# Antibody Fv variants against the B5 domain of a phenylalanine–tRNA ligase

A helical glutamate, contacted by consecutive residues of CDR-H3, marked the starting site on the target, the B5 domain of the Helicobacter pylori phenylalanine–tRNA ligase beta subunit. All structures and binding outcomes were predictions, with no measurements behind them.

Target: LKDRTLTFQLEDITEILGLAVEKEKIQGILKNLGFKVSVKEPNSKPQILEVIAPNFRHDIKTIQDIAEEILRFVGIDNLVS

Starting Fv: VH: QVQLQESGPGLVKPSETLSLTCTVSGFSSKYYSIHWVRQAPGKGLEWLGVITRLEFTFYNTPFTSRLTISVDTSKNQFSLKLSSVTAADTAVYYCARFSYKEGQHWGQGTLVTVSS VL: EIVLTQSPDFQSVTPKEKVTITCRASQSVSSFLHWYQQKPDQSPKLLIKHASTLESGIPSRFSGSGSGTDFTLTINSLEAEDAATYYCQQISSPPQTFGQGTKLEIK

Backbone model:
Amino acid sequence: LKDRTLTFQLEDITEILGLAVEKEKIQGILKNLGFKVSVKEPNSKPQILEVIAPNFRHDIKTIQDIAEEILRFVGIDNLVS
Amino acid sequence: QVQLQESGPGLVKPSETLSLTCTVSGFSSKYYSIHWVRQAPGKGLEWLGVITRLEFTFYNTPFTSRLTISVDTSKNQFSLKLSSVTAADTAVYYCARFSYKEGQHWGQGTLVTVSS
Amino acid sequence: EIVLTQSPDFQSVTPKEKVTITCRASQSVSSFLHWYQQKPDQSPKLLIKHASTLESGIPSRFSGSGSGTDFTLTINSLEAEDAATYYCQQISSPPQTFGQGTKLEIK
Repeated sequence: LKDRTLTFQLEDITEILGLAVEKEKIQGILKNLGFKVSVKEPNSKPQILEVIAPNFRHDIKTIQDIAEEILRFVGIDNLVS
Repeated sequence: QVQLQESGPGLVKPSETLSLTCTVSGFSSKYYSIHWVRQAPGKGLEWLGVITRLEFTFYNTPFTSRLTISVDTSKNQFSLKLSSVTAADTAVYYCARFSYKEGQHWGQGTLVTVSS
Repeated sequence: EIVLTQSPDFQSVTPKEKVTITCRASQSVSSFLHWYQQKPDQSPKLLIKHASTLESGIPSRFSGSGSGTDFTLTINSLEAEDAATYYCQQISSPPQTFGQGTKLEIK
């Protein structure tokens, strides 16, 4: 089984989120959820993120699935803090 | 030509629920987030909340118990309900489409007065 | 919650002079800060996005700078139509708060 790799622009996921979330926070949230996250070509504009989902995460297929994970975390974090 | 238009009653009695509709055209409500912002007369802008295109909602802290933002995608309409209103809720209410790629579009605003 | 404090609250300025308005955030917002202009009876109008990017259609006399907690809006040769109230907004995290506003008047 191979891990699933998703590549997208920072602006694209920000559009789906509907909220600005700092790139570093996006990376932190996704790493905490078991994803590997890197920035492709860090000097380019716009910035491109590469996200590798573990192979057991069959529910992660699209950028929208990634955005849902981020929004759930932000919602829970907002309630606790 | 992206357009947003707020509508609702201009007068609401204290303790009742303020209900507003934001009707949008030139884009599909399924694909964009909508923010609500208000401004009391002579005062500054106050962010109320957002409904994301995935229908997650986030509300400003003072409003978490009284505010509901929703969308009806079949009507291309967003709604705001604010319960238990007082005179402090008198304001111009705006809906706005904030987009990182496509800029911002605001409605013209609608004044809601809370009075006996 | 991130509080934005603008300075000054009011300023009366002569045309053609340089105007500087500041916005200080209670914690870092990186570059996630917008500047708006609002004239009486109008919706707010975005001037500067992401701290320093001029929005399309906005005159080049407007500029923004800063990152982290300290931000500046500059109007580099004030014109009469620039009389308005100016707001900063942080968009780093919800709630996406606004500063209290700076009212600019022309002498």

Binder residues carry HC (heavy chain) or LC (light chain); unprefixed residues belong to the target. Numbering is sequential along each chain. Each mutant was made from and compared with the baseline, the best design so far.

1. LC S28G/V29P changed CDR-L1, where the serine had no stable contact and the valine grazed E22. With these changes, predicted binding improved, and the mutant became the baseline. Neither new residue engaged the target, so contacts did not explain the gain.

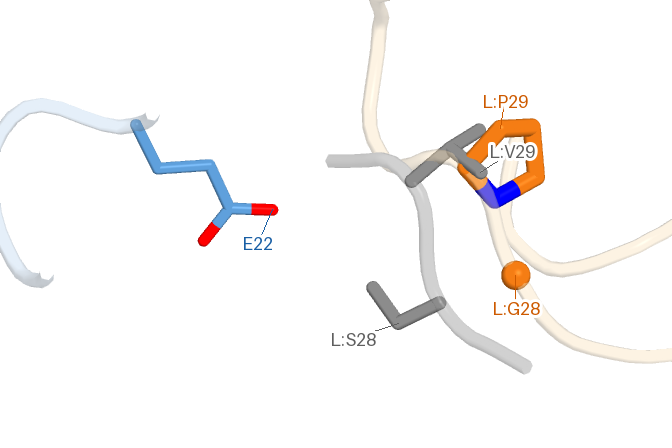
LC S28G/V29P near E22, with old side chains gray, new ones orange and target residues blue. Here and below, any dashes link polar atoms that lie close in one sampled model; the text follows the consensus of the predictions, so the two can differ.

2. HC S33L/Y100L replaced a serine bordering G18 and a tyrosine that lay against T14 and hydrogen-bonded through its backbone to E15. Modelling indicated impaired binding. HC L33 reached L17, but HC L100 only brushed E15, and the pose shifted, losing CDR-H2 contacts with I16 and A67. A looser hold on E15 may have contributed.

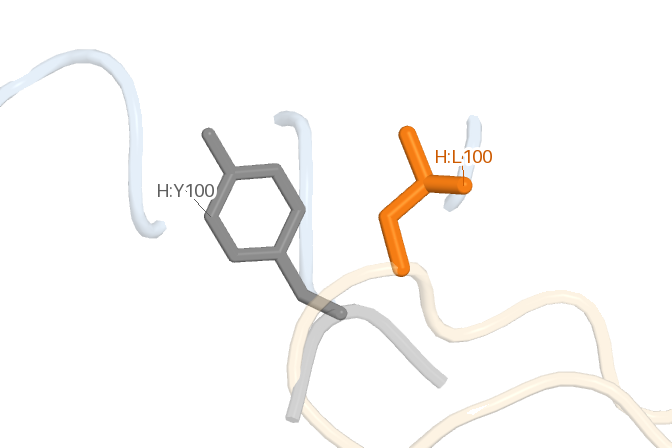
HC Y100L, with the two binders superimposed.

3. HC L54Q with LC I91L altered a leucine nestled among I16, A67, E68 and L71 and an isoleucine touching A20. Relative to the baseline, the mutant showed a large loss of predicted affinity. No reliable pose emerged, leaving the cause unresolved.

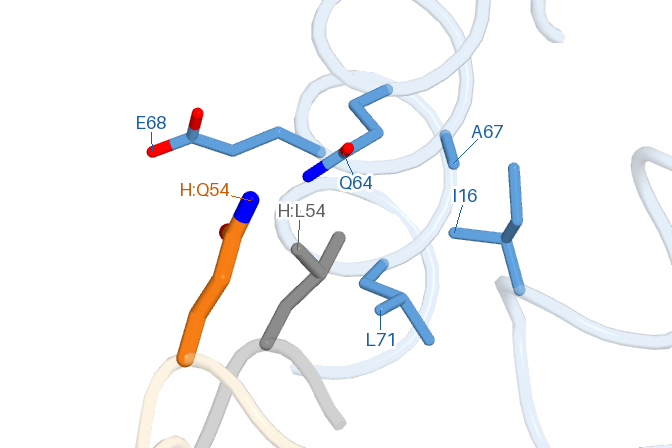
HC L54Q beside I16, A67, E68 and L71.

4. HC V50A/F58L shortened a valine skirting G18 and L19 and removed a ring covering L19, L71, V74 and G75. This mutant was predicted to bind far worse. Its placement was uncertain; the smaller side chains may have underfilled this hydrophobic patch.

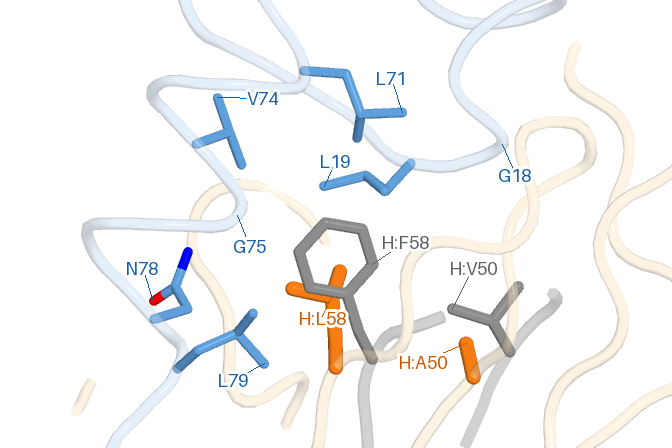
HC V50A/F58L with G18, L19, L71, V74 and G75.

5. HC H35Q/F58I with LC F32W changed a histidine grazing G18, the same HC ring, and an LC ring resting on A20, V21 and E22. With these changes, computed binding weakened. HC I58 retained only L19, LC W32 only A20, and HC Q35 no stable contact. Reduced coverage of L71 and V74 was a plausible cause.

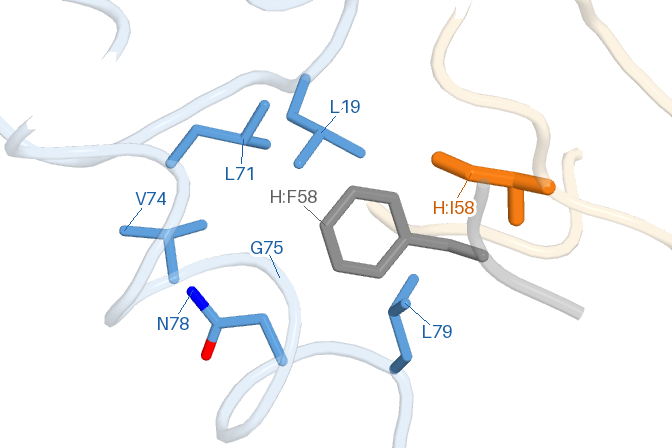
HC F58I with L19, L71, V74 and G75.

6. HC L54K/K101T with LC F32V replaced the leucine beside I16 and L71, a lysine salt-bridged to D12, and the ring over A20. The model returned severely impaired binding. It gave no dependable pose, although threonine could not have preserved the charge pairing with D12.

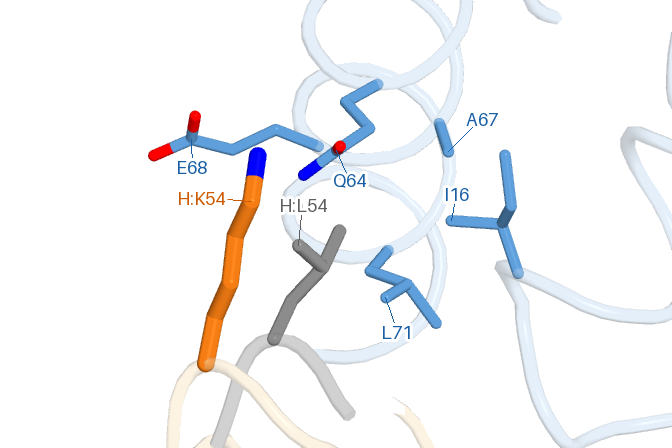
HC L54K beside I16, A67, E68 and L71.

7. HC F56S with LC F32I removed rings contacting E68, L71 and R72, and A20, V21 and E22, respectively. Against the baseline, predicted affinity fell sharply. The complex could not be placed confidently; serine was perhaps too small and polar to cover the helix around L71.

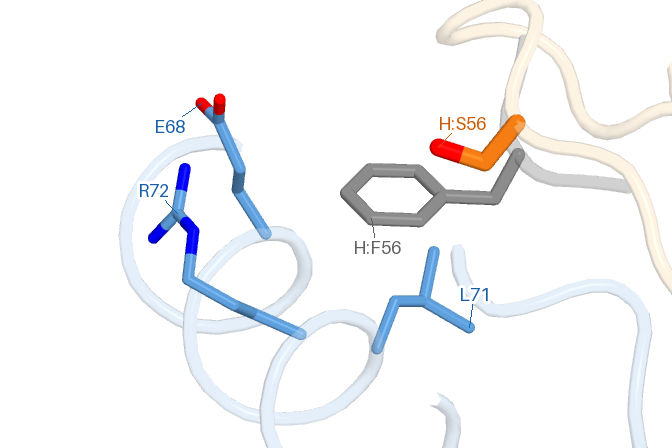
HC F56S with E68, L71 and R72.

8. HC H35Q with LC S92R changed residues lightly touching G18 and A20, respectively. This mutant was expected to bind much worse. No reliable pose was found. Both mutants containing HC H35Q had lost ground, suggesting a role for the histidine, though neither isolated it.

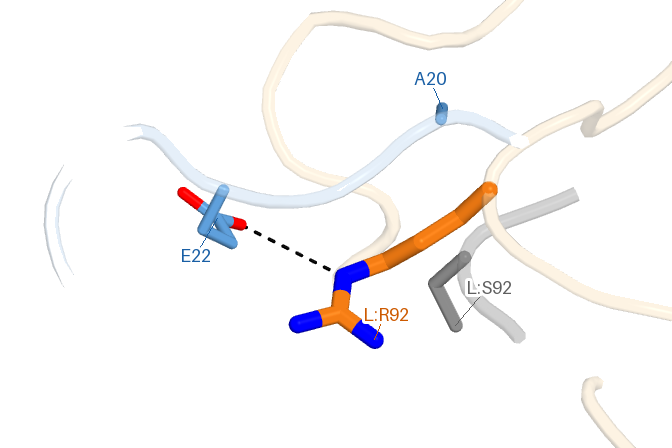
LC S92R near A20 and E22.

9. HC S99H/K101H with LC S93Y replaced a hydrogen-bond partner of E15, the lysine paired with D12, and a serine grazing A20. With these changes, modelled binding weakened greatly. The pose was unresolved; histidine, mostly neutral, would probably pair poorly with D12.

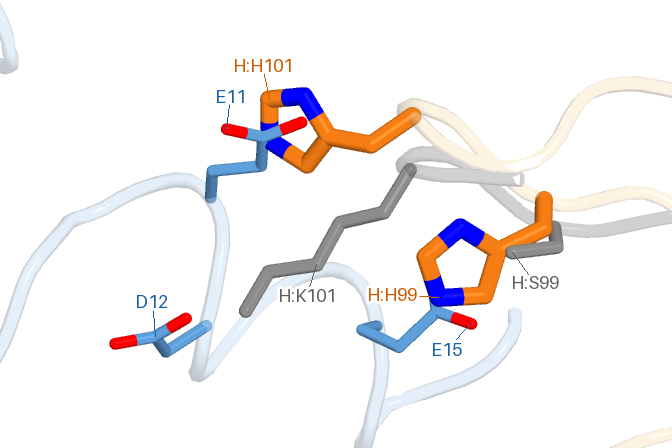
HC S99H/K101H with E11, D12 and E15.

10. HC L54V/K101F with LC F32I altered the leucine against I16 and L71, the lysine at D12, and the ring over A20. The calculation indicated strongly impaired binding. In a different pose, HC F101 met L10 and E11, HC V54 lacked stable contact, and LC I32 brushed T14 and L19. Losing the salt bridge may have helped dislodge the Fv.

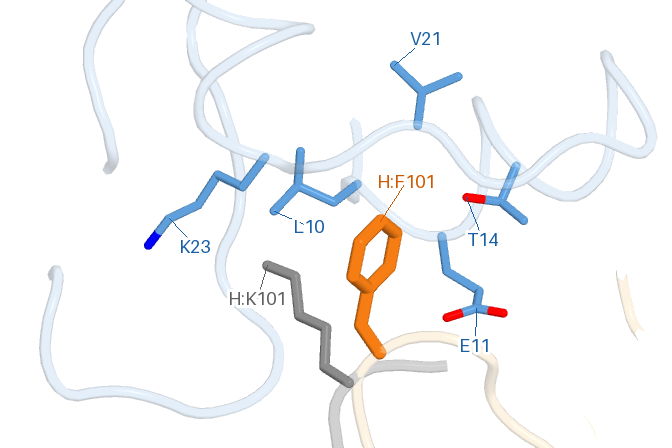
HC K101F with L10, E11 and T14.

11. HC Y32M/Y100G removed one tyrosine grazing E15 and another contacting T14 and E15. Compared with the baseline, the mutant showed a steep drop in predicted affinity. No trustworthy pose resulted; glycine may have loosened the CDR-H3 backbone that bonded to E15.

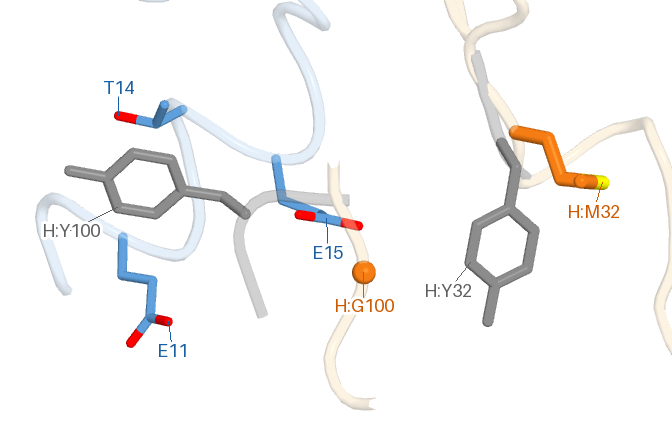
HC Y32M/Y100G with E11, T14 and E15.

12. HC L54R/E55G/K101R replaced the leucine beside E68, a glutamate without stable contact, and the lysine paired with D12. This mutant was predicted to bind better and became the baseline. HC R54 formed salt bridges with D65 and E68, while HC R101 kept D12 and E15 and added a hydrogen bond to Q9. The pose shifted, bonding HC S33 to the I16 backbone at the expense of some CDR-H2 packing. The added positive charge probably suited these acidic helices, though no change was isolated.

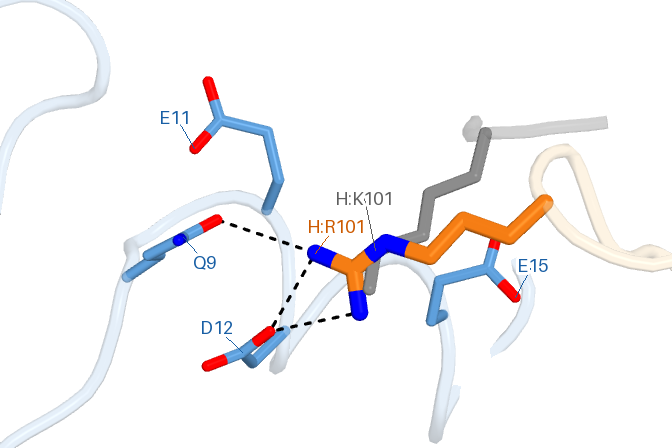
HC K101R with Q9, E11, D12 and E15.

13. HC R54G/R101K exchanged the arginine bridging D65 and E68 and the one reaching Q9 and D12. With both changes, predicted binding weakened drastically. No dependable pose remained to show whether either change or their combination was responsible.

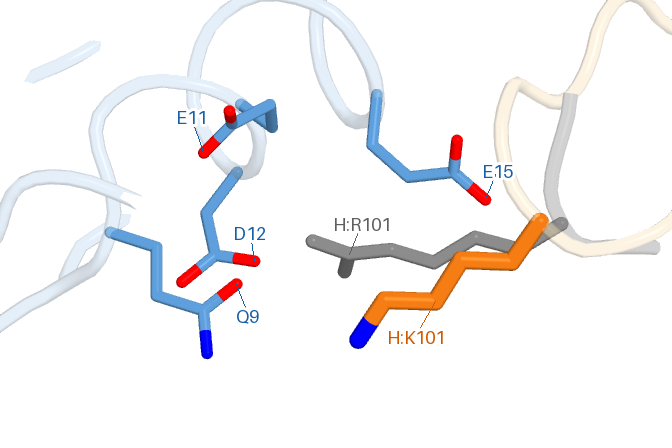
HC R101K with Q9, E11, D12 and E15.

14. HC Y31F/R101K changed a tyrosine against Q64 and the arginine at Q9 and D12. Modelling indicated essentially unaltered binding, and the baseline was retained. HC F31 contacted I16, I63 and Q64; HC K101 lost Q9 but kept the D12 salt bridge. Lysine appeared adequate, unless the broader HC F31 packing masked a cost.

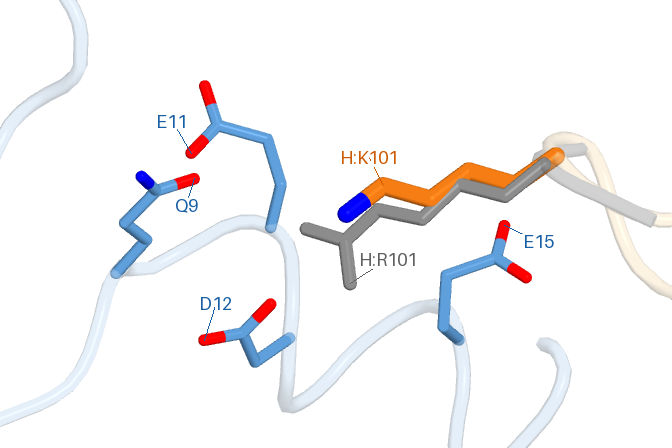
HC R101K beside Q9, E11, D12 and E15.

15. HC F56L/S99G replaced a ring on E68 and R72 and the serine bonded to E15. Relative to the baseline, computed affinity was about the same, and neither change was kept. HC L56 additionally reached L71, while HC G99 only brushed E15. New packing, also seen at T14 and A20, may have offset the lost hydrogen bond.

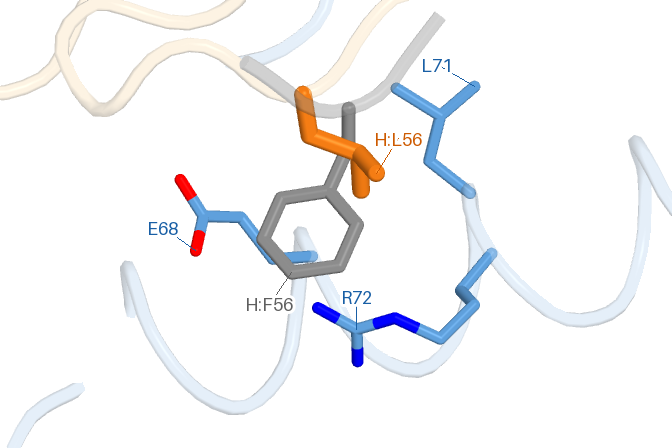
HC F56L with E68, L71 and R72.

16. HC R54G/F56I replaced the arginine bridging D65 and E68 and the ring on E68 and R72. This mutant was predicted to bind better and became the baseline. HC G54 hydrogen-bonded to E68 through its backbone, HC I56 covered E68, L71 and R72, and HC Y31 gained I63. The salt bridges were thus dispensable here, perhaps because glycine and isoleucine together let the loop fit the helix more closely.

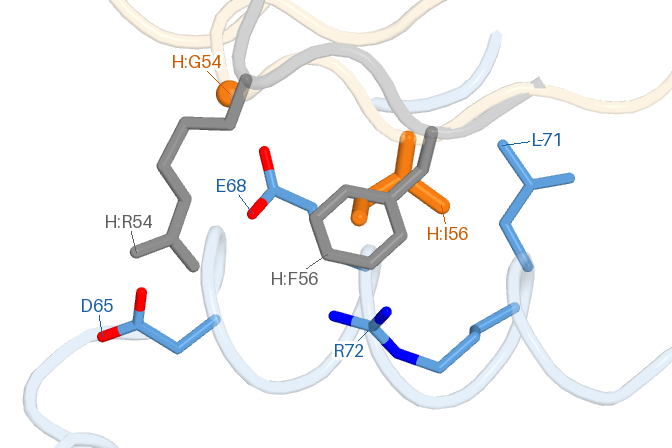
HC R54G/F56I with D65, E68, L71 and R72.

Mutant 16 was the best overall, with a confidently modelled interface and far better predicted binding than the start. It carried HC L54G/E55G/F56I/K101R and LC S28G/V29P.

Final Fv: VH: QVQLQESGPGLVKPSETLSLTCTVSGFSSKYYSIHWVRQAPGKGLEWLGVITRGGITFYNTPFTSRLTISVDTSKNQFSLKLSSVTAADTAVYYCARFSYREGQHWGQGTLVTVSS VL: EIVLTQSPDFQSVTPKEKVTITCRASQGPSSFLHWYQQKPDQSPKLLIKHASTLESGIPSRFSGSGSGTDFTLTINSLEAEDAATYYCQQISSPPQTFGQGTKLEIK

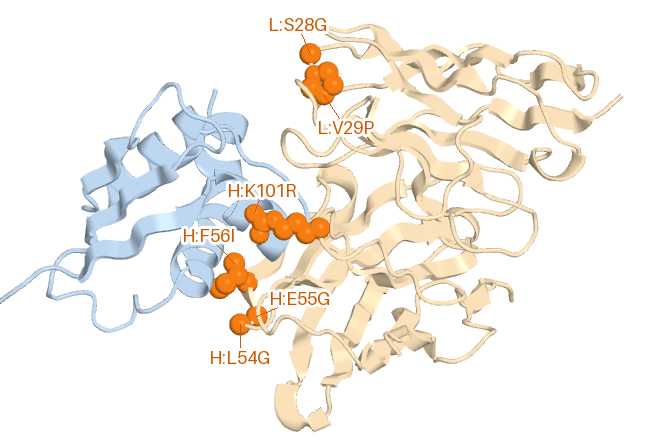
The final complex, with the target pale blue, the binder pale orange and side chains differing from the start as orange spheres.

The predictions favored a binder that met the target's acidic residues with charge or hydrogen bonds and covered its hydrophobic patch, although every mutant combined changes. At HC 101 they favored arginine or lysine facing D12, alongside HC Y100, with both backbones bonded to E15. Around L71 and V74 they favored a sizeable hydrophobic residue at HC 56 (isoleucine, leucine or phenylalanine) and phenylalanine at HC 58. Polar HC S33, HC H35 and LC Q96 held the backbone from I16 to G18, while LC F32, LC I91 and LC P94 covered L19 and A20.

HC 54 depended on context, since glycine there appeared in both a large predicted loss and the best design. The predictions disfavored combinations that removed the charge at HC 101, placed serine at HC 56, or replaced HC H35, HC F58, HC Y100 or LC F32.